# Side-chain swaps in an antibody Fv against a cold shock domain protein

The target is a cold shock domain-containing protein from Actinomycetota, and the sequence used may be one domain of it. The site combines the N-terminal segment, neighbouring strands and a loop near the C-terminus. All structures and binding effects here are model predictions, not experimental findings.

Target sequence: MGPIGLGVVVGFDEHAGYGTLRDDAGHEIFFHCTAIVDGSRTIETGTRVAFNITPGRRGDDEAGAVTALG

Starting antibody: VH: EVQLQESGPSLVKPSQTLSLTCSVTGDSITRNGWSWIRKFPGNKLEYMGYIYFNGDTYYHPSLKSRISITRDTSKNQYYLQLNSVTTEDTATYYCARNNFDYWGQGTSVTVSS VL: DIVLTQSPATLSVTPGDSVSLSCRASQSVDVVLHWYQQKSHESPRLLIKYANQLESGIPSRFSGSGSGTDFTLSINSVETEDFGMYFCQQLLSNPYTFGGGTKLEIK

Computed backbone of the complex, before any changes:
């Protein structure tokens, strides 16, 4: 697995400010709305994304640099 | 502001080990991934490998037998070690953050007798 | 390894001209392709991410297009500061690879 992952947003809670993406291998990965690169803090379910794995607060991996690919 | 700076020798003899340091300020190397890239004479760029935030590494297959990328998180530095160098390893060496938005200035290394 | 072929190798233009630089991949890299500028004695500078996303701080005269195997970097109205080397890089598959570069030079 390289430093850049690809996936699709499978859930996003706009009120709570976090979501889940599923990578191309089928793993679900948490992300916080502040990880969304365009600064919007929101993203539609079904959006194809690129991301990096980053450490979460408790050592769990989460997605950083979440970038919509169109 | 994130800054990266390469340091190490500018001249290494064939068969020796090339050792370089990347010093990072403005970000922690326990976040993201951290890469080494080199540019050969003639403008050919080669991605050499990375060390990831959890300490995992990736190495270019052609270098796997000779390369080691390590880190010292207390100094916020990561390192390149390339064993058994030849004149074909003469290049400018760069460190970069894995999304490649920040690069060091580069350090020129010549492998020569 | 995924081979990236950049063309032309050299492009000679007058400031004010608009130009296009080509990068072709030996197999699909989806949109996971970045463009870099490198001037003499400088490190590479990221211009375009993911085929068409302009990096913050890069002038809007730069743009990118393409997906799969065929990619283009466009510079609308070249300025004197734009002369130098341009590289594409695929980041879909390890080992990541770069194109051989296009030199943009003054005519």
């Amino acid at each position: 697995m390289g430093p850049i992952g690809l996936g699709v947003v499978v859930g996003f809670d706009e009120h709570a400010g976090y979501g889940t993406l599923r990578d191309d291998a089928g793993h679900e990965i948490f992300f916080h709305c502040t990880a969304i690169v365009d600064g919007s803090r929101t993203i539609e379910t079904g959006t194809r994304v690129a991301f990096n794995i980053t450490p979460g607060r408790r050592g769990d991996d989460e997605a950083g640099a979440v970038t919509a690919l169109g | 502001e994130v800054q990266l700076q390469e340091s190490g020798p500018s001249l290494v003899k064939p068969s020796q080990t090339l050792s370089l340091t990347c010093s990072v300020t403005g970000d922690s190397i326990t976040r993201n991934g951290w890469s080494w890239i080199r540019k050969f004479p003639g403008n050919k760029l080669e991605y050499m490998g990375y060390i990831y935030f959890n300490g995992d590494t990736y190495y270019h297959p052609s270098l796997k037998s000779r390369i080691s990328i390590t880190r010292d998180t207390s100094k916020n530095q990561y390192y390149l070690q390339l064993n058994s160098v030849t004149t074909e390893d003469t290049a400018t060496y760069y460190c970069a953050r894995n999304n490649f938005d920040y690069w060091g200035q580069g350090t020129s290394v010549t492998v020569s007798s | 390894d995924i081979v990236l072929t950049q063309s032309p190798a050299t492009l000679s233009v007058t400031p004010g001209d608009s130009v296009s630089l080509s990068c072709r991949a030996s197999q699909s890299v989806d949109v996971v392709l970045h463009w870099y500028q490198q001037k003499s004695h400088e490190s590479p500078r990221l211009l375009i991410k993911y085929a068409n996303q302009l990096e913050s701080g890069i002038p809007s005269r730069f743009s990118g297009s393409g997906s799969g195997t065929d990619f283009t970097l466009s510079i609308n109205s070249v300025e004197t500061e734009d002369f130098g080397m341009y590289f594409c890089q695929q980041l879909l598959s390890n080992p990541y690879t770069f194109g051989g570069g296009t030199k943009l030079e003054i005519k």

Residues are numbered sequentially along each chain, not by an antibody scheme. Antibody residues are marked heavy or light.

Initially, target Pro3 lies against heavy Tyr50, Tyr52 and Asn98 and light Tyr96, while heavy Phe53 covers target Ile53, Thr54 and Pro55. The light chain meets a largely nonpolar surface formed by target Ile4, Leu6, Ala50, Thr67 and Leu69, and light Asp30 pairs with target Arg48. Each mutant is made from and compared with the parent, the best design up to that point.

## Asparagine in place of heavy Arg31, threonine in place of light Tyr96

This mutant scores above the starting antibody and becomes the parent. Light Thr96, in CDR-L3, keeps the tyrosine's contact with target Pro3 using a much smaller side chain. Heavy position 31, in CDR-H1, only grazes the target before and after. Heavy Phe100 takes over from heavy Tyr52 against Pro3, and the salt bridge to target Arg48 is lost. These contacts do not clearly explain the gain.

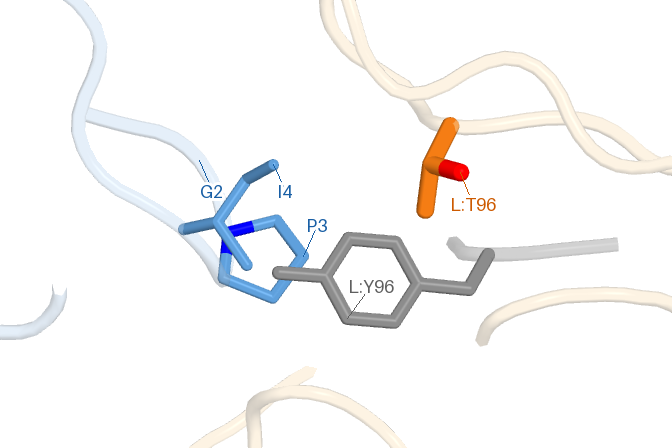
Threonine in place of light Tyr96 beside target Gly2, Pro3 and Ile4, with the old side chain gray, the new one orange and the target blue. Dashes in these pictures mark polar contacts in a single prediction; some don't hold up in repeat predictions, and the text doesn't count them.

## Isoleucine in place of light Val32, phenylalanine in place of light Tyr50, valine in place of light Leu91

Predicted affinity falls sharply, and the parent is kept. The model cannot place this mutant reliably. In the parent, light Val32 rests on target Leu6, light Leu91 on Ile4, and light Tyr50 spans Ile4, Ala50, Thr67 and Leu69. The swaps are chemically mild, which suggests that this surface is sensitive to shape.

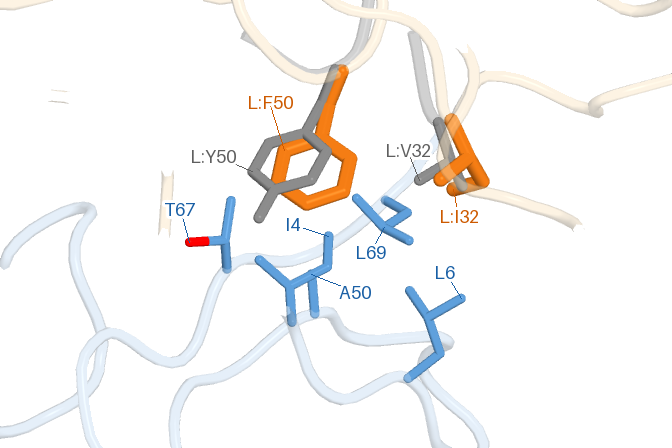
Phenylalanine in place of light Tyr50 and isoleucine in place of light Val32, overlaid on the parent's pose with target Ile4, Leu6, Ala50, Thr67 and Leu69.

## Valine in place of heavy Phe53, tyrosine in place of light Val31

The mutant scores about level with the parent and is not adopted. Heavy Val53 retains only target Thr54 from the strand that the ring covered. Light Tyr31 reaches target Gly70, where the valine merely brushed Leu69. Light Asn52 also hydrogen-bonds to the Gly70 backbone, and the Arg48 salt bridge returns, so light-chain gains may offset the heavy-chain loss.

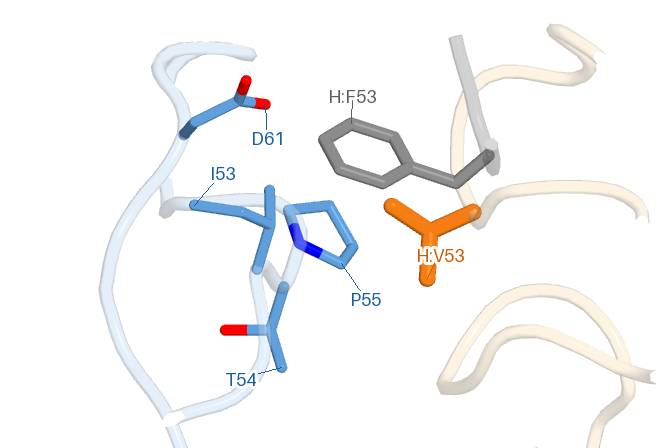
Valine in place of heavy Phe53, with target Ile53, Thr54, Pro55 and Asp61.

## Tryptophan in place of heavy Phe53, valine in place of heavy Phe100, methionine in place of light Leu92

These swaps are predicted to destabilize the complex greatly and are dropped. The pose moves, and heavy Trp53 trades broad nonpolar contact for a hydrogen bond to target Thr54. Heavy Val100 lacks the phenylalanine's contact with target Pro3, which also loses heavy Tyr50 and light Thr96. Light Met92 sits more firmly on target Leu6 than the leucine did, apparently without compensating.

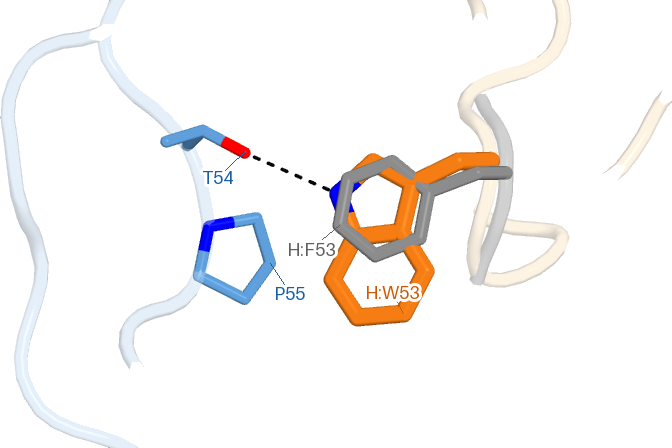
Tryptophan in place of heavy Phe53 near target Thr54 and Pro55, with the parent overlaid on the mutant's pose.

## Lysine in place of light Thr96

This single swap is far inferior by the score, so threonine stays. No dependable pose emerges. The threonine lies against target Pro3, and a long, positively charged side chain is probably hard to accommodate beside that nonpolar ring, with no acidic partner in the adjoining segment.

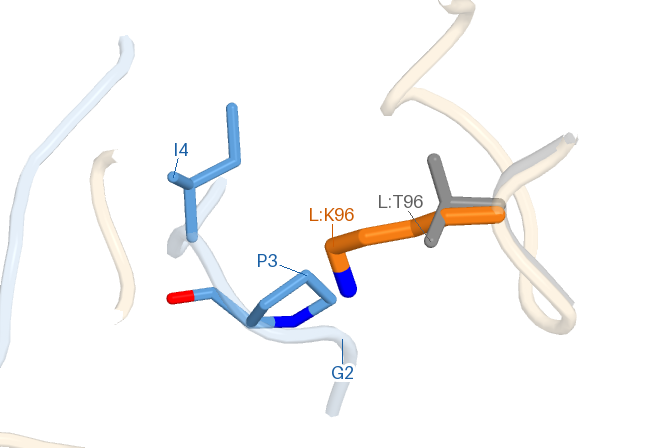
Lysine in place of light Thr96, overlaid on the parent's pose with target Gly2, Pro3 and Ile4.

## Isoleucine in place of light Val32, glutamine in place of light Tyr50

The pair is predicted to weaken binding severely and is discarded. The model finds no convincing arrangement of the complex. A flexible, polar glutamine seems a poor substitute for the CDR-L2 ring lying across target Ile4, Ala50, Thr67 and Leu69. However, both mutants at light position 50 so far also carry light Ile32, which could itself be responsible.

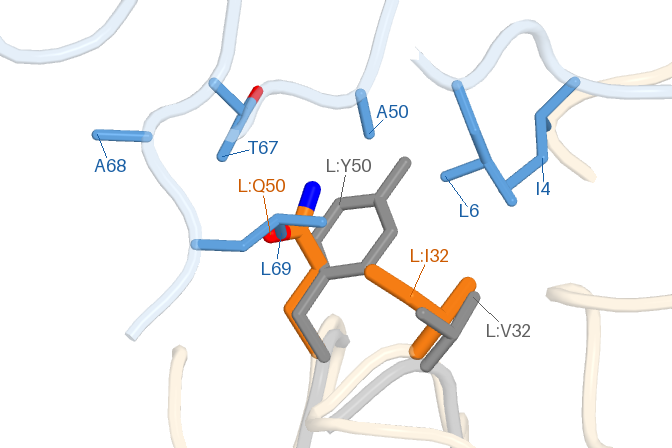
Glutamine in place of light Tyr50 and isoleucine in place of light Val32, overlaid on the parent's pose with target Ile4, Leu6, Ala50 and Thr67 to Leu69.

## Arginine in place of heavy Tyr50, alanine in place of light Leu92

The mutant scores far below the parent, which stands. Heavy Tyr50 had hydrogen-bonded to the backbone of target Met1 and rested on Gly2 and Pro3, whereas the arginine only skims Met1 and Gly2. Light Ala92 loses the leucine's faint contact with target Leu6 and Arg48. Heavy Asn98 and Phe100 also leave Pro3, and a restored Arg48 salt bridge does not rescue the design.

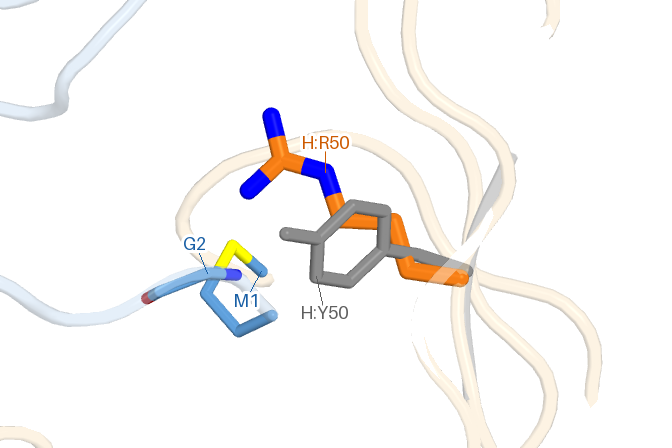
Arginine in place of heavy Tyr50 near target Met1 and Gly2, with the parent overlaid on the mutant's pose.

## Aspartate in place of heavy Tyr52, phenylalanine in place of heavy Tyr58, serine in place of light Leu54

Predicted affinity rises, and all three swaps enter the new parent. None of the new side chains holds a steady target contact, although heavy Tyr52 had touched target Met1 and hydrogen-bonded to the Gly2 backbone. Heavy Tyr50, Asn98 and Phe100 loosen from target Pro3. Meanwhile light Asp30 engages target Leu6 and Arg48, and light Val32 gains Ile4. Removing the heavy Tyr52 ring may let the target settle toward the light chain, but no mutant isolates that swap.

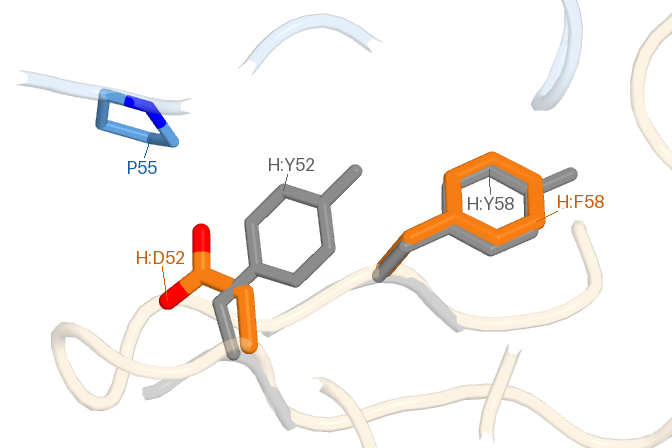
Aspartate in place of heavy Tyr52 and phenylalanine in place of heavy Tyr58, with target Pro55 and the parent overlaid on the mutant's pose.

## Aspartate in place of heavy Asn54, tryptophan in place of light Asp30, phenylalanine in place of light Leu92

This combination is much inferior by the score and is set aside. Heavy Asp54 puts a negative charge near target Asp61, where the asparagine made no steady contact. Light Trp30 lies against target Arg48 and Leu69 but cannot form the salt bridge. Light Phe92 still meets target Leu6, yet the parent's backbone hydrogen bonds from light 92 to target Gly2 and from light Leu91 to Ile4 disappear. Poorer charge matching and lost backbone pairing could both contribute.

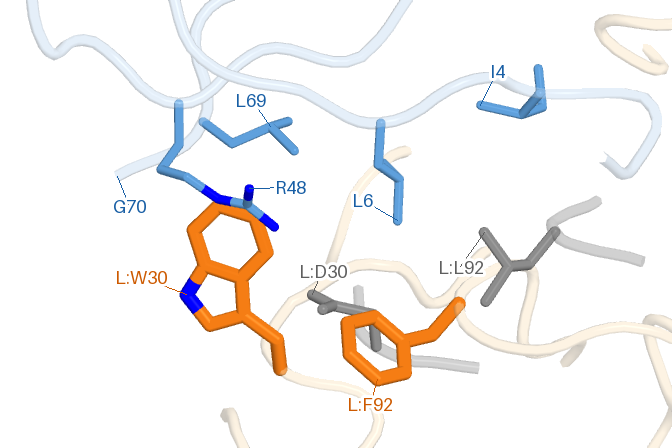
Tryptophan in place of light Asp30 and phenylalanine in place of light Leu92, with target Ile4, Leu6, Arg48, Leu69 and Gly70.

## Isoleucine in place of light Val31, aspartate in place of light Leu92, isoleucine in place of light Thr96

A large drop in predicted affinity leaves the parent unchanged. Light Ile31 keeps the valine's contact with target Leu69, and light position 96 touches the target only faintly either way. The clearest change is at light Asp92, which loses both target Leu6 and the backbone bond to Gly2. A carboxylate plausibly suits this nonpolar neighbour poorly.

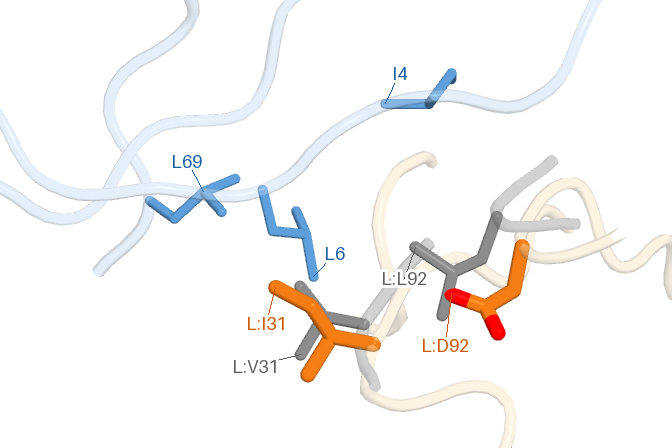
Aspartate in place of light Leu92 and isoleucine in place of light Val31, with target Ile4, Leu6 and Leu69.

## Alanine in place of heavy Gly33

The added methyl group is predicted to stabilize the complex, and this mutant becomes the parent. Neither glycine nor alanine makes steady contact with the target, but light Thr96 now sits firmly on target Pro3. The benefit is presumably indirect, perhaps through a less flexible CDR-H1 backbone or better packing within the antibody.

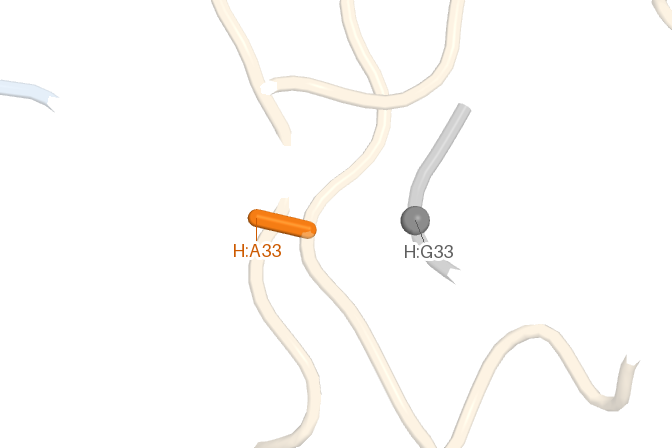
Alanine in place of heavy Gly33, with no target residue close enough to be drawn.

## Isoleucine in place of light Val32, phenylalanine in place of light Asn94

Binding is predicted to weaken greatly, and neither swap is kept. Light Asn94 had hydrogen-bonded to the backbone of target Met1 and rested on Gly2. Phenylalanine has no polar side-chain group for such a bond and only brushes those residues. Light Ile32 touches target Ile4 and Leu6 just as valine did, while light Thr96 slips from Pro3.

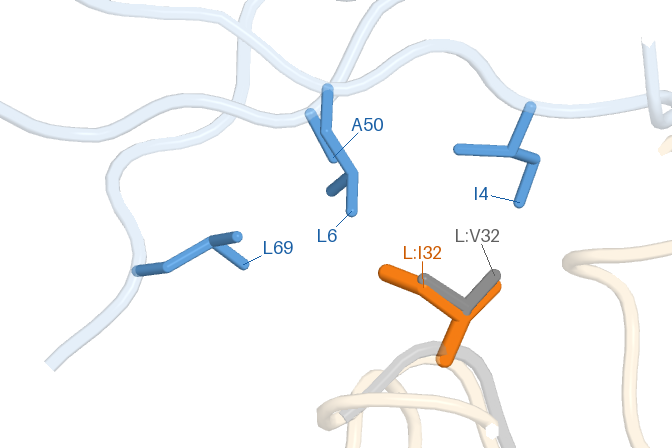
Isoleucine in place of light Val32, with target Ile4, Leu6, Ala50 and Leu69.

## Valine in place of heavy Ala33, aspartate in place of heavy Asn98

The mutant scores below the parent and is not retained. Heavy Val33 reaches target Met1, which the alanine did not, and the faint contact of heavy position 98, in CDR-H3, moves from Pro3 to Met1. Light Leu92 and Asn94 lose their hydrogen bonds to the target backbone. The added bulk or charge may pull the N-terminal segment out of register with CDR-L3.

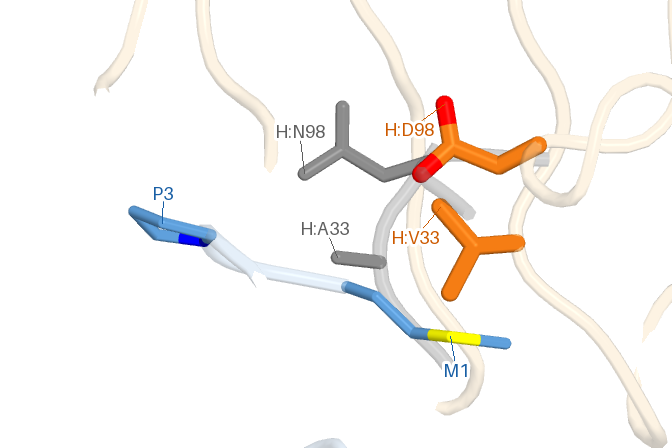
Aspartate in place of heavy Asn98 and valine in place of heavy Ala33, with target Met1 and Pro3.

## Valine in place of heavy Asn98, glutamate in place of light Leu91, threonine in place of light Asn94

Predicted affinity falls steeply, so the parent remains. Heavy position 98 stays marginal. Light Glu91 still touches target Ile4 but loses Pro3 and the backbone bond to Ile4. Light Thr94 bonds to the backbone of target Gly2 instead of Met1, and light Leu92 loses its own bond to Gly2. Placing a charge among nonpolar residues is a likely cost, though it is not tested alone.

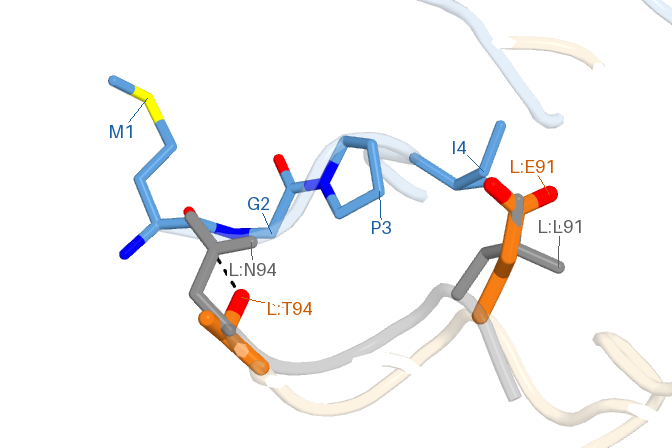
Glutamate in place of light Leu91 and threonine in place of light Asn94, with target Met1 to Ile4.

## Tryptophan in place of heavy Phe53, tryptophan in place of light Tyr50

The double mutant is markedly inferior by the score and goes no further. Each tryptophan touches the same target residues as the ring it replaces. The pose shifts, however, and light Leu91 and Leu92 lose their backbone bonds to target Ile4 and Gly2. The larger rings may hold the target where it cannot pair with CDR-L3.

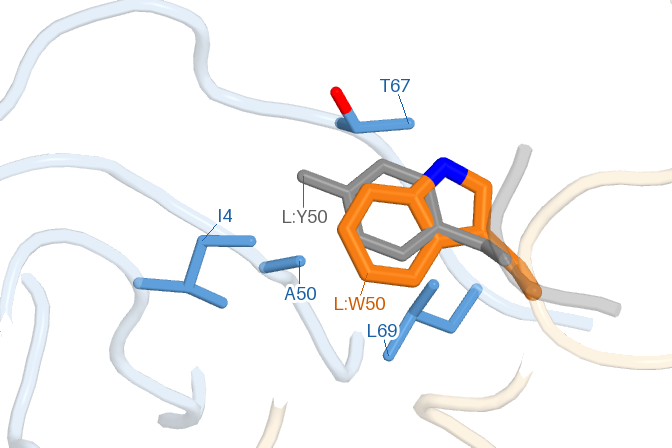
Tryptophan in place of light Tyr50, with target Ile4, Ala50, Thr67 and Leu69.

## Phenylalanine in place of light Asn94

On its own, this swap is predicted to destabilize the complex, and asparagine is retained. The hydrogen bond to target Met1 and the close contact with Gly2 again give way to a glancing touch, suggesting that this exposed backbone prefers a polar partner. The loss is smaller than when light Ile32 is added on the same parent, implying a separate cost for the isoleucine that its own contacts do not explain.

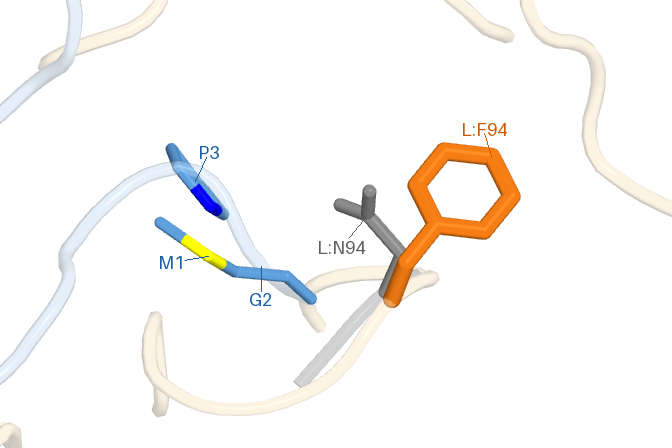
Phenylalanine in place of light Asn94, with target Met1, Gly2 and Pro3.

## Isoleucine in place of heavy Phe53, isoleucine in place of light Val31, phenylalanine in place of light Asn94

This mutant scores far below the parent and is dropped. In an altered pose, heavy Ile53 keeps target Thr54 and Pro55 but loses Ile53, and light Ile31 loosens from Leu69. Light Phe94 rests on target Pro3 without the Met1 hydrogen bond. Other light-chain contacts with Pro3, Ile4 and Leu6 also go. The loss exceeds that of light Phe94 alone, so one or both isoleucines probably add to it.

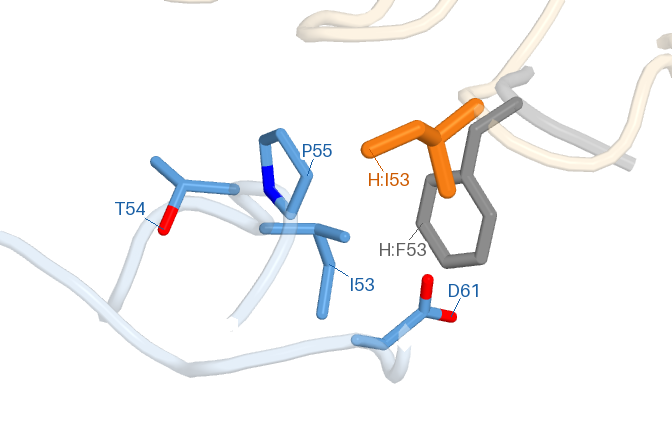
Isoleucine in place of heavy Phe53 near target Ile53, Thr54, Pro55 and Asp61, with the parent overlaid on the mutant's pose.

## Serine in place of heavy Asn31

Predicted affinity is essentially unchanged, and the parent is kept. Both small polar side chains only graze target Thr54 and Pro55, consistent with a position at the rim of the interface.

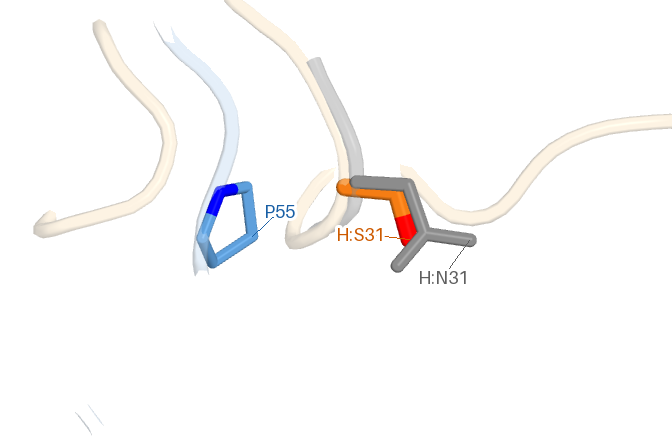
Serine in place of heavy Asn31, with target Pro55.

## The resulting design

The best design is the parent formed when alanine is put in place of heavy Gly33. It also carries heavy Asn31, Asp52 and Phe58 and light Ser54 and Thr96. It scores far above the starting antibody, and its interface is modelled with confidence.

Final antibody: VH: EVQLQESGPSLVKPSQTLSLTCSVTGDSITNNAWSWIRKFPGNKLEYMGYIDFNGDTFYHPSLKSRISITRDTSKNQYYLQLNSVTTEDTATYYCARNNFDYWGQGTSVTVSS VL: DIVLTQSPATLSVTPGDSVSLSCRASQSVDVVLHWYQQKSHESPRLLIKYANQSESGIPSRFSGSGSGTDFTLSINSVETEDFGMYFCQQLLSNPTTFGGGTKLEIK

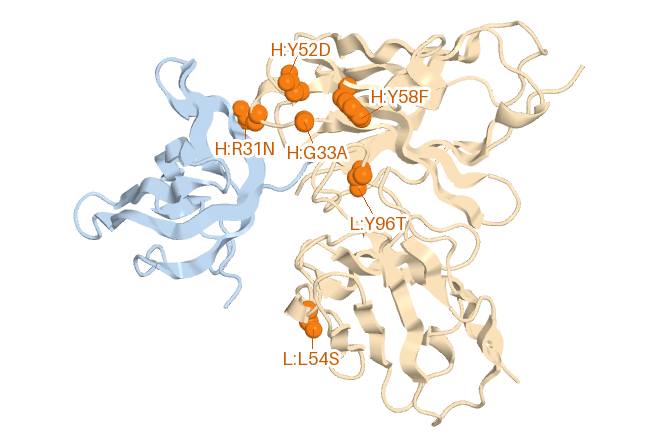
The whole final complex, with the target pale blue, the antibody pale orange and side chains that differ from the start as orange spheres.

## What the predictions favor against this target

The predictions favor an interface carried mainly by the light chain. CDR-L3 runs along the target's N-terminal segment, with backbone hydrogen bonds from light Leu91 to Ile4 and from light Leu92 to Gly2. Those leucines supply nonpolar contact with target Pro3, Ile4 and Leu6. A polar light Asn94 meets the Met1 backbone, and a small, uncharged light Thr96 fits against Pro3.

Nearby, the favored design has compact valines at light 31 and 32, tyrosine at light 50 across the nonpolar patch, light Gln53 bonded to the target Ala68 backbone, and an acidic light Asp30 facing target Arg48. Heavy Phe53 covers target Ile53 to Pro55, although valine is tolerated there alongside light Tyr31. Alanine at heavy 33 helps without direct contact.

The clearest swaps to avoid are lysine at light 96, phenylalanine at light 94 and isoleucine at light 32. Evidence from combined swaps alone also argues against acids at light 91 or 92, an acid near target Asp61, and tryptophan at heavy 53 or light 50. Overall, the predictions favor preserving the CDR-L3 backbone pairing over adding side-chain bulk.